Engineer: The target is D-ribose pyranase from Yersinia pseudotuberculosis serotype IB: MKKGVLLNADISAVISRLGHTDQIVIGDAGLPIPATTTRIDLALTRGVPGFLQVVDVVTQEMQVENAYLAEEIVKNNPQLHEALLVLLTQLEQRQENQIALRYISHEAFKEQTKQSRAVIRSGECSPFANIILGSGVTF

The starting antibody Fv is: VH: QITLKESGPTLVKPTQTLTLTCTFSGFSLTPHYLRISWIRQPPGKALEWLASITHSDNKSNNPSLKSRLTVTKDTSKNQVVLTMTNMDPVDTATYYCARTSIFGLPDDYGAVWGQGTLVTVSS VL: DIQMTQSPSSLSTSVGDRVTITCRASQGIDDFLAWYQQKPGKAPKLLIYAADNLQSGVASRFSGSGSGTDFTFTISSLQPEDVATYFCQQDDYFSLTFGQGTKLEIK

Modelled complex:
């Protein structure tokens, strides 16, 4: 068994192949997943796994230097948005870097998702619970 | 000890550009939920938000004043700069910078205001 | 844009009385509302955040309640040092909106 927190083989494989600036998406249960990207579907049932849990686990194995959120999360899912900003702040401390956080329209978010290496689907049912993570380097 | 201090001219002529500097200490702007916000209060009137900036350079401006406002930061100096063009006597107000948290979220820091600086716009 | 309507605009009452101030948002804002105290010539001081959380170092006679659109600020027993203007503030991350304020005086 792997000693790290991330046990999922498909996610581990994607992370191990990420180059600098490559992107992955972690999304809620409703996010459209482009046919051009690898789909990693973790949704078991409503709310399982939660979006924040997936982000937390994935970012323990992935060096992040950029993050994108849909603008709509701020007003439509403010409590998740707050928790996510805390998580990103803690991640910066662990990584000893700065994560450039940007907000884009949900439509622009869906377009940018087409360029990602994978889309990881959570069981999250709350709205706009989606993030694009841009890969950094550990060296 | 968390502090913010506004500095810049206290008297400006109509049509001139106002530049105010907020110098802060005792905290880091690195948490993504923190911002430096500029807010003004005309004498005897309500507070009016002007602009905000985050660690990641996410910027927002009051829409009614957007064409006149620029906000920038220099994190190496712990400074945030507000520029407001085409000043008019109605812009006479006390100008504050504040460390604000989204949604009123408490952190180790809480919301903290500078003392403010009165800027008078007259001939 | 979200508008914050505060009531009353002024209030005069006696030391020891219970004071209640209300704030109404033009649309739902969950619990993302703060209450401030401002004395003449001073910067605002945060008292209550996220509708009902008391800021560290603030007296326990101050409290807040509400969610959605209707919010209430209470001073359980008015003290002489509480003479000030009180106002609510909404923060939606991209903008700040302030109530017009309530001037509180002692008879």
């Amino acid at each position: 068994m792997k000693k790290g927190v991330l046990l999922n083989a498909d996610i581990s494989a994607v992370i191990s192949r990420l180059g600098h600036t490559d992107q992955i998406v972690i999304g809620d249960a409703g996010l459209p997943i482009p046919a051009t990207t690898t789909r990693i579907d973790l949704a078991l049932t409503r709310g399982v796994p939660g979006f924040l849990q997936v982000v937390d686990v994935v970012t323990q194995e992935m060096q992040v230097e950029n993050a994108y959120l849909a603008e709509e999360i701020v007003k439509n899912n403010p409590q998740l948005h707050e928790a996510l900003l805390v998580l990103l702040t803690q991640l910066e401390q662990r990584q000893e870097n700065q994560i450039a956080l940007r907000y884009i329209s949900h439509e622009a978010f869906k377009e940018q998702t087409k360029q990602s290496r994978a889309v990881i689907r959570s069981g999250e049912c709350s709205p706009f619970a989606n993030i694009i993570l841009g890969s950094g380097v550990t060296f | 000890q968390i502090t913010l201090k506004e500095s810049g001219p206290t008297l400006v002529k109509p049509t001139q550009t106002l530049t105010l500097t907020c110098t802060f200490s005792g905290f880091s702007l690195t948490p993504h939920y923190l911002r430096i916000s500029w807010i003004r209060q005309p004498p005897g009137k309500a507070l009016e938000w002007l602009a905000s900036i985050t660690h990641s350079d996410n910027k927002s401006n009051n829409p009614s004043l957007k064409s006149r406002l620029t906000v920038t930061k220099d994190t190496s100096k712990n400074q945030v700069v507000l520029t407001m063009t085409n000043m008019d006597p109605v812009d006479t107000a006390t100008y504050y910078c504040a460390r604000t948290s989204i949604f009123g979220l408490p952190d180790d820091y809480g919301a903290v205001w500078g003392q403010g600086t009165l800027v008078t716009v007259s001939s | 844009d979200i508008q914050m309507t505060q009531s009353p605009s002024s209030l005069s009452t006696s030391v020891g009385d219970r004071v209640t101030i209300t704030c109404r948002a033009s649309q739902g804002i969950d619990d993302f509302l703060a209450w401030y105290q401002q004395k003449p010539g001073k910067a605002p001081k945060l008292l209550i955040y996220a509708a009902d959380n008391l800021q560290s170092g603030v007296a326990s006679r101050f409290s807040g309640s509400g969610s959605g659109t209707d919010f209430t600020f209470t001073i359980s027993s008015l003290q002489p040092e509480d003479v000030a203007t009180y106002f609510c503030q909404q923060d939606d991350y991209f903008s700040l909106t302030f109530g017009q304020g309530t001037k509180l005086e002692i008879k």

Analyst: All structures and binding outcomes here come from computation, and none is measured.

Engineer: Numbering sequentially along the heavy chain (HC) and light chain (LC), what does HC glycine 104 to arginine do?

Analyst: HC Gly104, in CDR-H3, has no stable target contact. The design underperforms the starting antibody in silico. Arginine makes a backbone hydrogen bond to target Glu82, but contacts shift elsewhere, and HC Pro31 loses target Thr89. A bulky residue replacing flexible glycine may disturb how the loops sit.

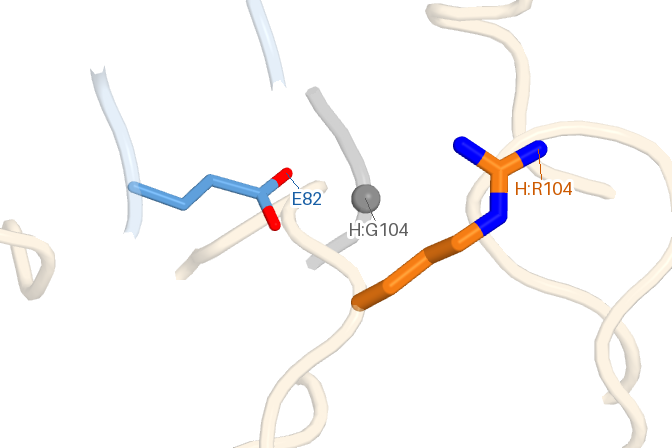
HC glycine 104 to arginine near target Glu82, with the old binder overlaid on the new pose, the old residue gray, the new orange and the target blue. Here and below, any dashes link polar atoms that lie close in one sampled model; the discussion ignores those that don't recur across predictions.

Engineer: What about LC tyrosine 93 to valine?

Analyst: This CDR-L3 tyrosine rests against target Val74, His81, Leu85 and Tyr103. The design scores far below the start, and no reliable binding arrangement emerges. Valine is probably too short to span that largely hydrophobic patch.

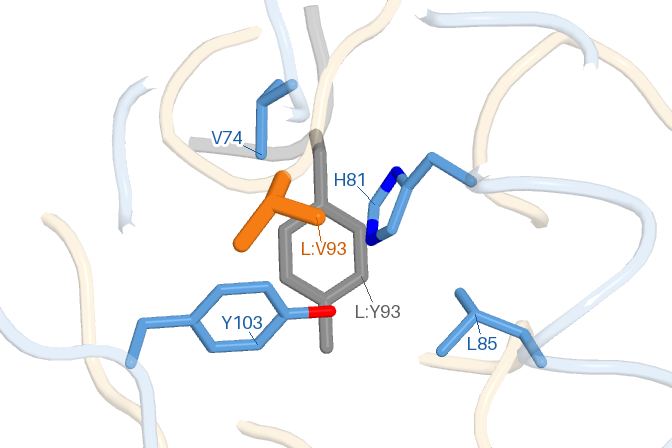
LC tyrosine 93 to valine, with target Val74, His81, Leu85 and Tyr103.

Engineer: And HC tyrosine 33 to glutamine?

Analyst: HC Tyr33, in CDR-H1, lies along a target helix at Leu85, Val86 and Thr89. The modelled interface deteriorates sharply, leaving the antibody's placement uncertain. The ring likely covers that helix in a way a flexible, polar side chain cannot.

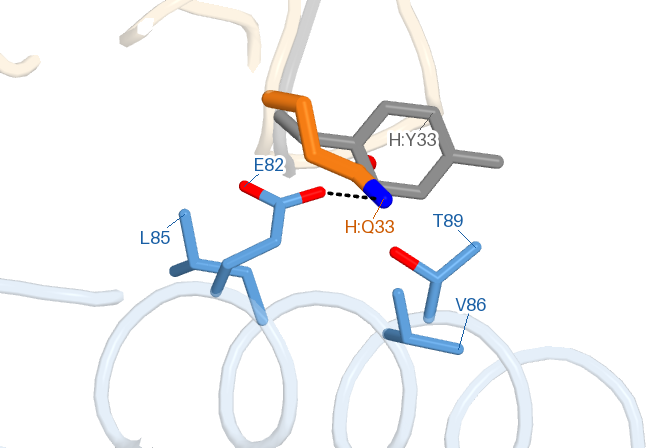
HC tyrosine 33 to glutamine, with target Glu82, Leu85, Val86 and Thr89.

Engineer: How does LC phenylalanine 32 to tyrosine fare?

Analyst: LC Phe32, in CDR-L1, contacts target Pro78. This design outperforms the start in silico and becomes the current lead. Tyrosine keeps that contact and hydrogen bonds to target Glu82 and the Pro78 backbone, though HC Phe103 loses Glu82. The added hydroxyl seems to suit the polar groups beside the ring.

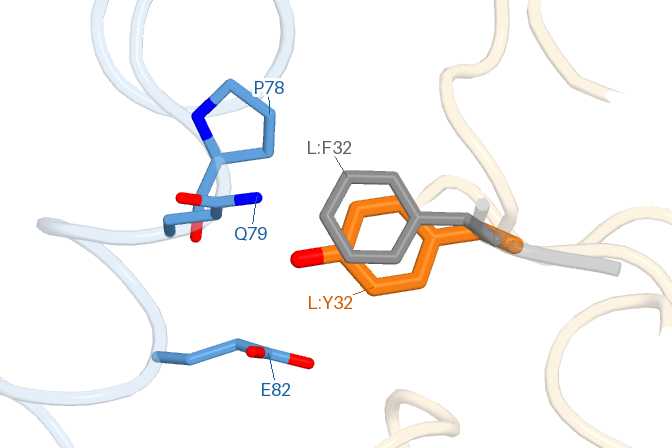
LC phenylalanine 32 to tyrosine, with target Pro78, Gln79 and Glu82.

Engineer: On that lead, what does HC threonine 30 to histidine do?

Analyst: HC Thr30, in CDR-H1, only grazes target Glu92. The design is probably inferior by the score. Histidine reaches target Thr89, Glu92 and Gln93, hydrogen bonding to Glu92 and the Thr89 backbone. However, HC Pro31 loses its contact and LC Tyr32 its hydrogen bonds, so the local gain may cost a better fit elsewhere.

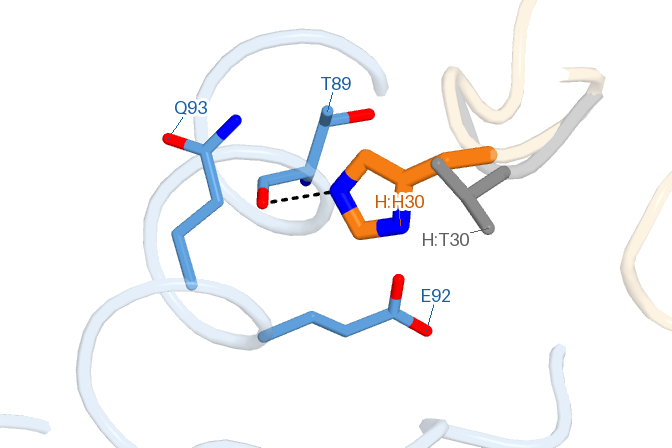
HC threonine 30 to histidine, with target Thr89, Glu92 and Gln93.

Engineer: And HC aspartate 107 to glutamate?

Analyst: This CDR-H3 aspartate makes no lasting contact with the target. The design scores about level with the current lead, which stays. Glutamate makes none either, although HC Leu105 picks up target Val86. Keeping the charge at a position off the interface presumably changes little.

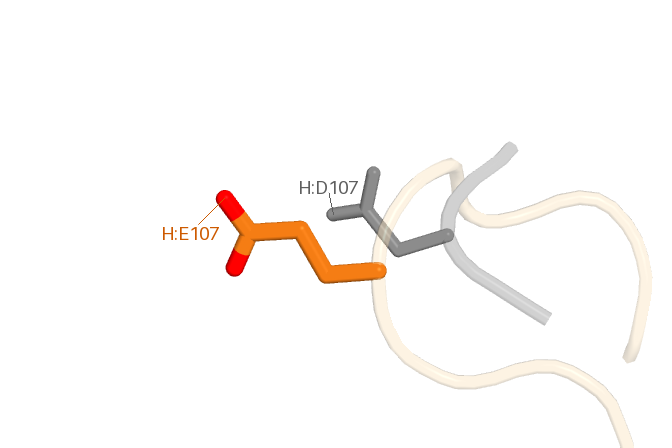
HC aspartate 107 to glutamate, with no target residue near enough to show.

Engineer: What happens with LC tyrosine 93 to histidine?

Analyst: In the current lead, the tyrosine touches target His81, Leu85 and Tyr103. The design underperforms badly in silico, with no dependable pose. An aromatic ring alone appears insufficient, perhaps because histidine is smaller and more polar.

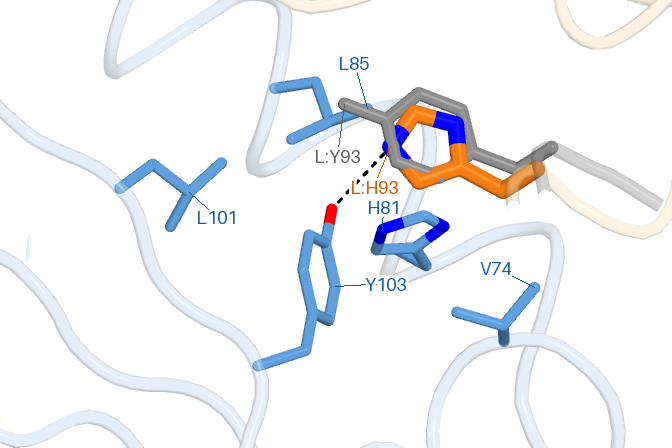
LC tyrosine 93 to histidine, with target Val74, His81, Leu85, Leu101 and Tyr103.

Engineer: How about LC phenylalanine 94 to tryptophan?

Analyst: LC Phe94, in CDR-L3, sits against target Val74 and Tyr103. The modelled interface improves, and the substitution joins LC Tyr32 in the current lead. Tryptophan has the same partners, while the salt bridge from LC Asp92 to target Lys75 disappears. The larger ring may cover the hydrophobic surface more fully, though the contacts alone do not explain the gain.

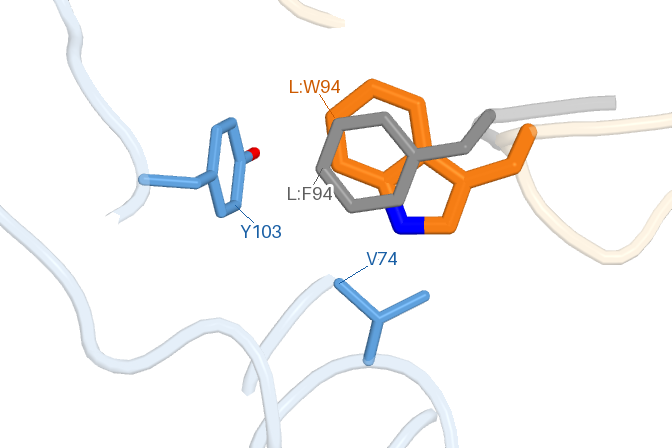
LC phenylalanine 94 to tryptophan, with target Val74 and Tyr103.

Engineer: What does HC tyrosine 33 to glutamate do?

Analyst: The tyrosine still covers target Leu85, Val86 and Thr89. This design scores below the current lead. Glutamate touches Leu85 and Val86 and hydrogen bonds to Thr89, but hydrogen bonds from HC His55 to target Gln98 and LC Tyr93 to target Tyr103 go. As with glutamine, a polar chain seems a poor replacement for the ring.

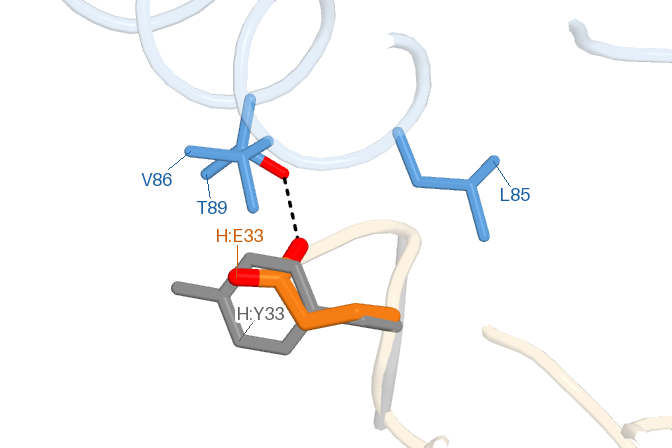
HC tyrosine 33 to glutamate, with target Leu85, Val86 and Thr89.

Engineer: And HC isoleucine 102 to glutamate?

Analyst: HC Ile102, in CDR-H3, contacts target Glu82 and Leu85. The result is far inferior by the score, and the antibody cannot be placed with confidence. A negative charge beside that acid and a hydrophobic leucine is plausibly unfavorable.

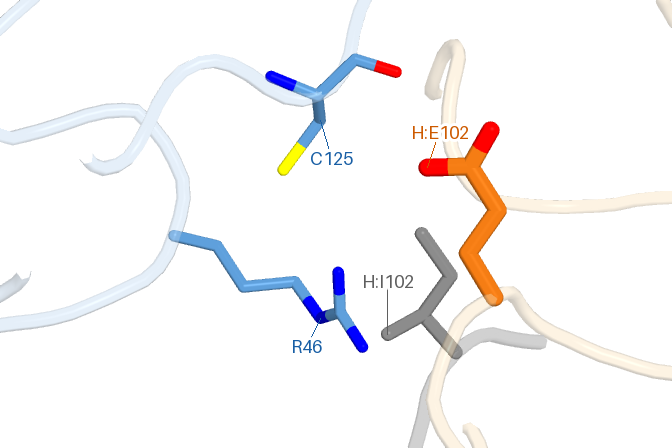
HC isoleucine 102 to glutamate, with the old binder overlaid on the new pose and target Arg46 and Cys125 drawn.

Engineer: What comes of HC proline 31 to leucine?

Analyst: This CDR-H1 proline leans on target Thr89. The modelled interface deteriorates severely, and no trustworthy pose remains. Proline's rigidity may shape the loop so that neighboring HC His32 and Tyr33 meet the target helix.

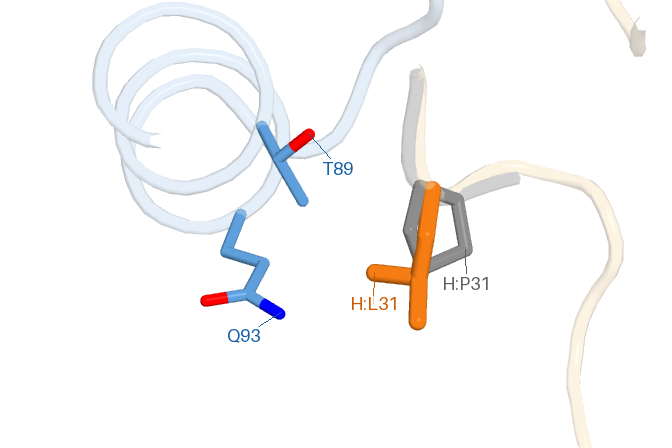
HC proline 31 to leucine, with target Thr89 and Gln93.

Engineer: With LC Trp94 now beside it, what does LC tyrosine 93 to valine do?

Analyst: Here the tyrosine contacts target Val74, His81, Leu85 and Tyr103, and hydrogen bonds to the last. The design scores far below the current lead, again without a credible pose. The larger neighbor apparently cannot make up for the missing ring.

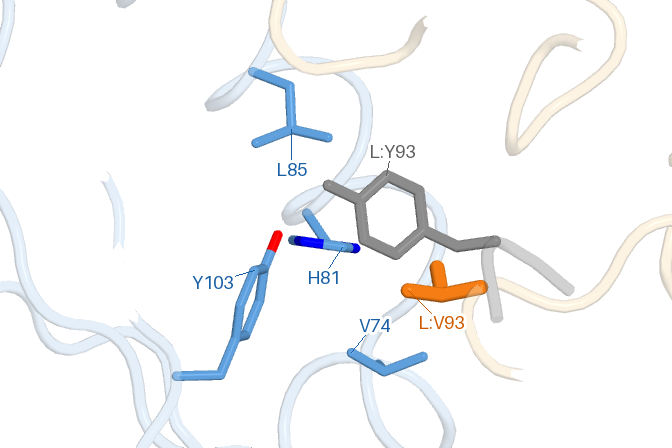
LC tyrosine 93 to valine, with target Val74, His81, Leu85 and Tyr103.

Engineer: And LC tyrosine 32 to phenylalanine, restoring the starting residue?

Analyst: In this comparison the tyrosine's only steady partner is target Pro78. The reversal underperforms in silico. Phenylalanine merely brushes target Pro78 and Glu82, and both HC Tyr33 and LC Tyr93 lose target Leu85. The hydroxyl may help seat the antibody even when it shows no persistent hydrogen bond.

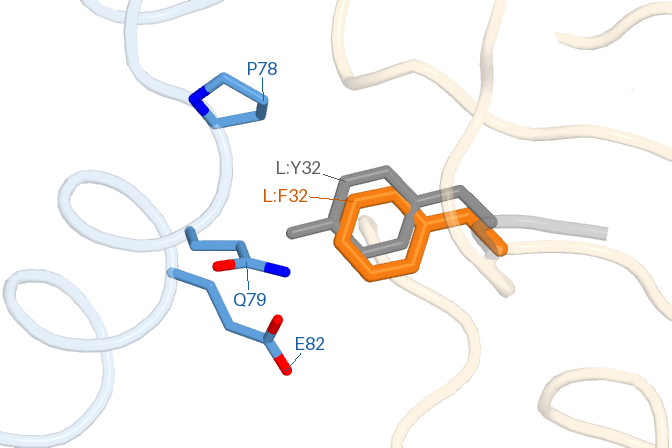
LC tyrosine 32 to phenylalanine, with target Pro78, Gln79 and Glu82.

Engineer: How does HC asparagine 58 to threonine fare?

Analyst: HC Asn58, in CDR-H2, hydrogen bonds to a target strand at the Leu101 backbone and touches target Tyr103. The design is inferior by the score. Threonine keeps the Tyr103 contact but loses the bond, and HC Ser56 loses its bond to the same backbone. The shorter, branched side chain probably cannot reach that backbone.

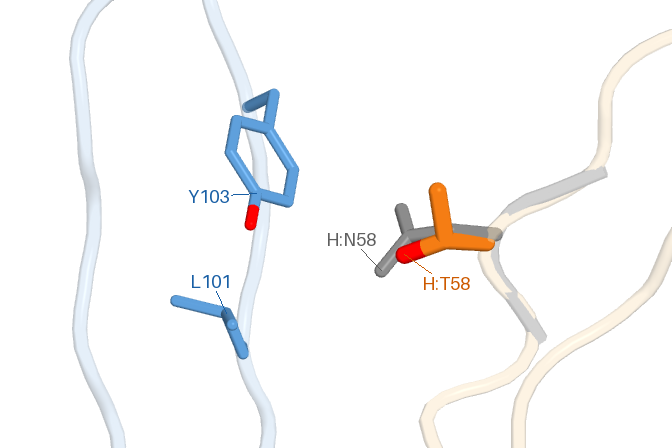
HC asparagine 58 to threonine, with target Leu101 and Tyr103.

Engineer: What about HC isoleucine 102 to histidine?

Analyst: The isoleucine lies against target Glu82 and Leu85. The design roughly matches the current lead in silico and is not carried forward. Histidine only skims Glu82, while HC Phe103 and Leu105 gain target Val86, perhaps compensating. This suggests that glutamate's trouble here is its charge more than the loss of isoleucine.

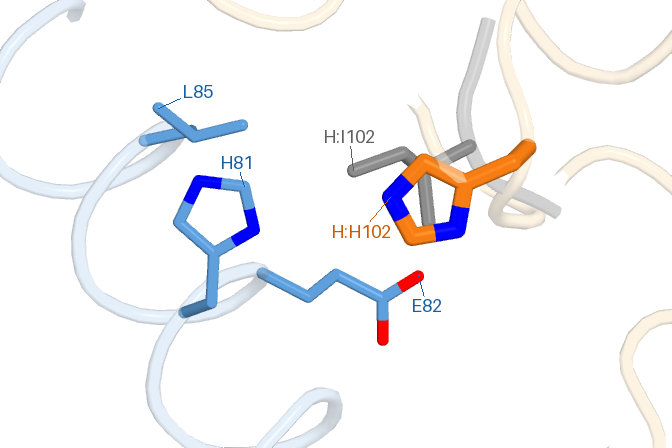
HC isoleucine 102 to histidine, with target His81, Glu82 and Leu85.

Engineer: And HC phenylalanine 103 to glycine?

Analyst: This CDR-H3 ring has only marginal contact with target Glu82. The score is essentially unchanged, so the current lead stands. Glycine has no regular target partner, and contacts elsewhere are both gained and lost. The ring appears to contribute little despite its size.

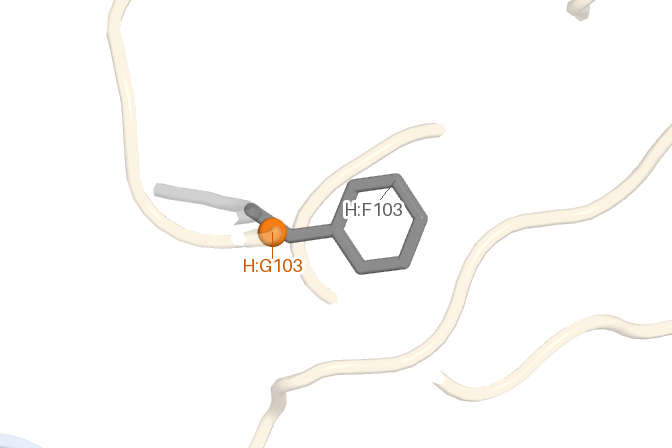
HC phenylalanine 103 to glycine, with no target residue near enough to show.

Engineer: What does HC threonine 30 to lysine do?

Analyst: The threonine just brushes target Glu92. This design scores slightly above the current lead and takes its place. Lysine makes only glancing contact with target Glu92 and Gln98, and other contacts hold. A loose attraction to the glutamate could explain the small gain, without the rearrangement seen with histidine.

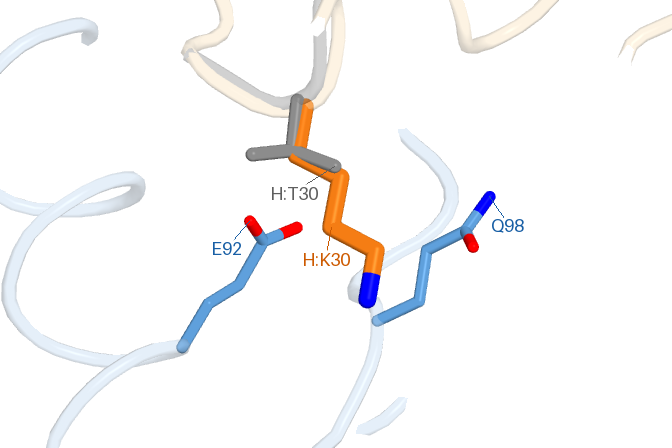
HC threonine 30 to lysine, with target Glu92 and Gln98.

Engineer: With HC Lys30 in place, how does HC glycine 104 to arginine fare?

Analyst: The glycine still has no consistent target contact. The modelled interface deteriorates. Arginine again forms a backbone hydrogen bond to target Glu82, and this time HC Tyr33 loses target Leu85. In both settings the new bond comes with a lost CDR-H1 contact, suggesting that glycine lets the loops fit better.

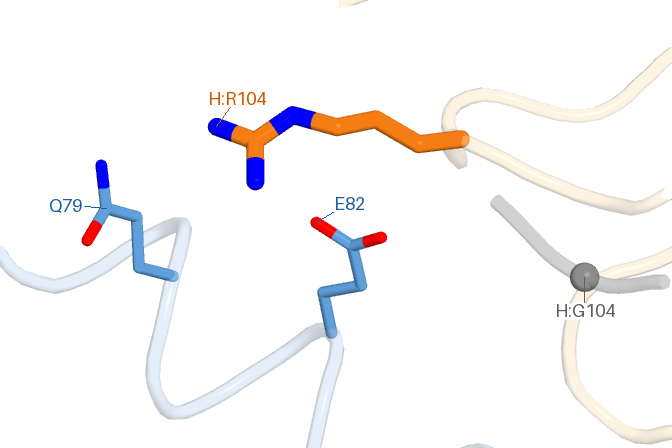
HC glycine 104 to arginine near target Gln79 and Glu82, with the old binder overlaid on the new pose.

Engineer: And LC tyrosine 32 to arginine?

Analyst: The tyrosine rests on target Pro78 and hydrogen bonds to target Glu82. The design is comparable by the score, and the current lead stays. Arginine keeps the Pro78 contact without that bond, while LC Asp30 gains a hydrogen bond to target Gln79. A long side chain with a polar tip may be enough here, which would also fit phenylalanine's poorer showing.

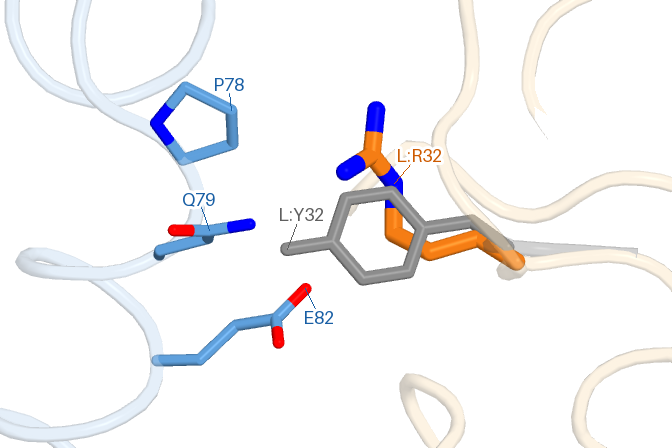
LC tyrosine 32 to arginine, with target Pro78, Gln79 and Glu82.

Engineer: Which design is best overall?

Analyst: It combines LC phenylalanine 32 to tyrosine, LC phenylalanine 94 to tryptophan and HC threonine 30 to lysine: VH: QITLKESGPTLVKPTQTLTLTCTFSGFSLKPHYLRISWIRQPPGKALEWLASITHSDNKSNNPSLKSRLTVTKDTSKNQVVLTMTNMDPVDTATYYCARTSIFGLPDDYGAVWGQGTLVTVSS VL: DIQMTQSPSSLSTSVGDRVTITCRASQGIDDYLAWYQQKPGKAPKLLIYAADNLQSGVASRFSGSGSGTDFTFTISSLQPEDVATYFCQQDDYWSLTFGQGTKLEIK

It scores far above the starting antibody, and its interface is predicted with moderate confidence.

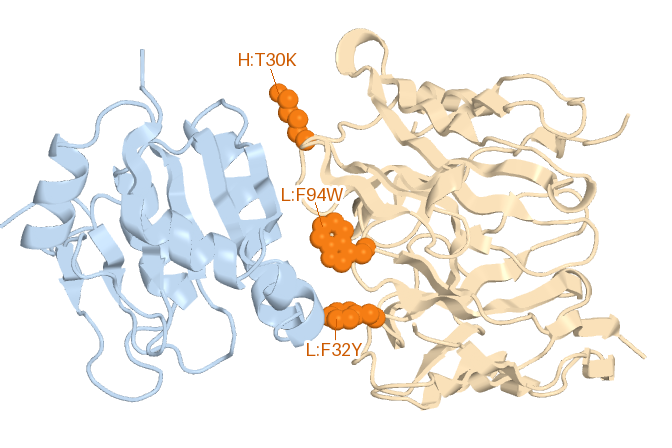
The whole final complex, with the target pale blue, the binder pale orange and the side chains that differ from the start as orange spheres.

Engineer: What does this target want from a binder?

Analyst: The predictions favor large aromatic side chains on its hydrophobic surface. LC Tyr93 spans target Val74, His81, Leu85 and Tyr103, with tryptophan preferred over phenylalanine at LC 94. HC Tyr33 covers the target helix at Leu85, Val86 and Thr89, with HC Pro31 probably shaping its loop. HC His32 also lies along that helix and hydrogen bonds to target Thr89 and Glu92, though no substitution tests it.

Around that core, they favor polar groups with enough reach. HC Asn58 joins HC Ser56 in bonding to the backbone of target Leu101, and LC 32 suits tyrosine or arginine over target Pro78. Lysine at HC 30, near target Glu92, brings a slight predicted benefit. Histidine at HC 102, glycine at HC 103 and glutamate at HC 107 are each tolerated.

They disfavor smaller or more polar replacements for LC Tyr93 and HC Tyr33, glutamate at HC 102 beside target Glu82, threonine at HC 58, and bulky replacements for HC Pro31 or Gly104. A new hydrogen bond does not by itself make a better modelled interface, so each one has to be weighed against the contacts lost elsewhere.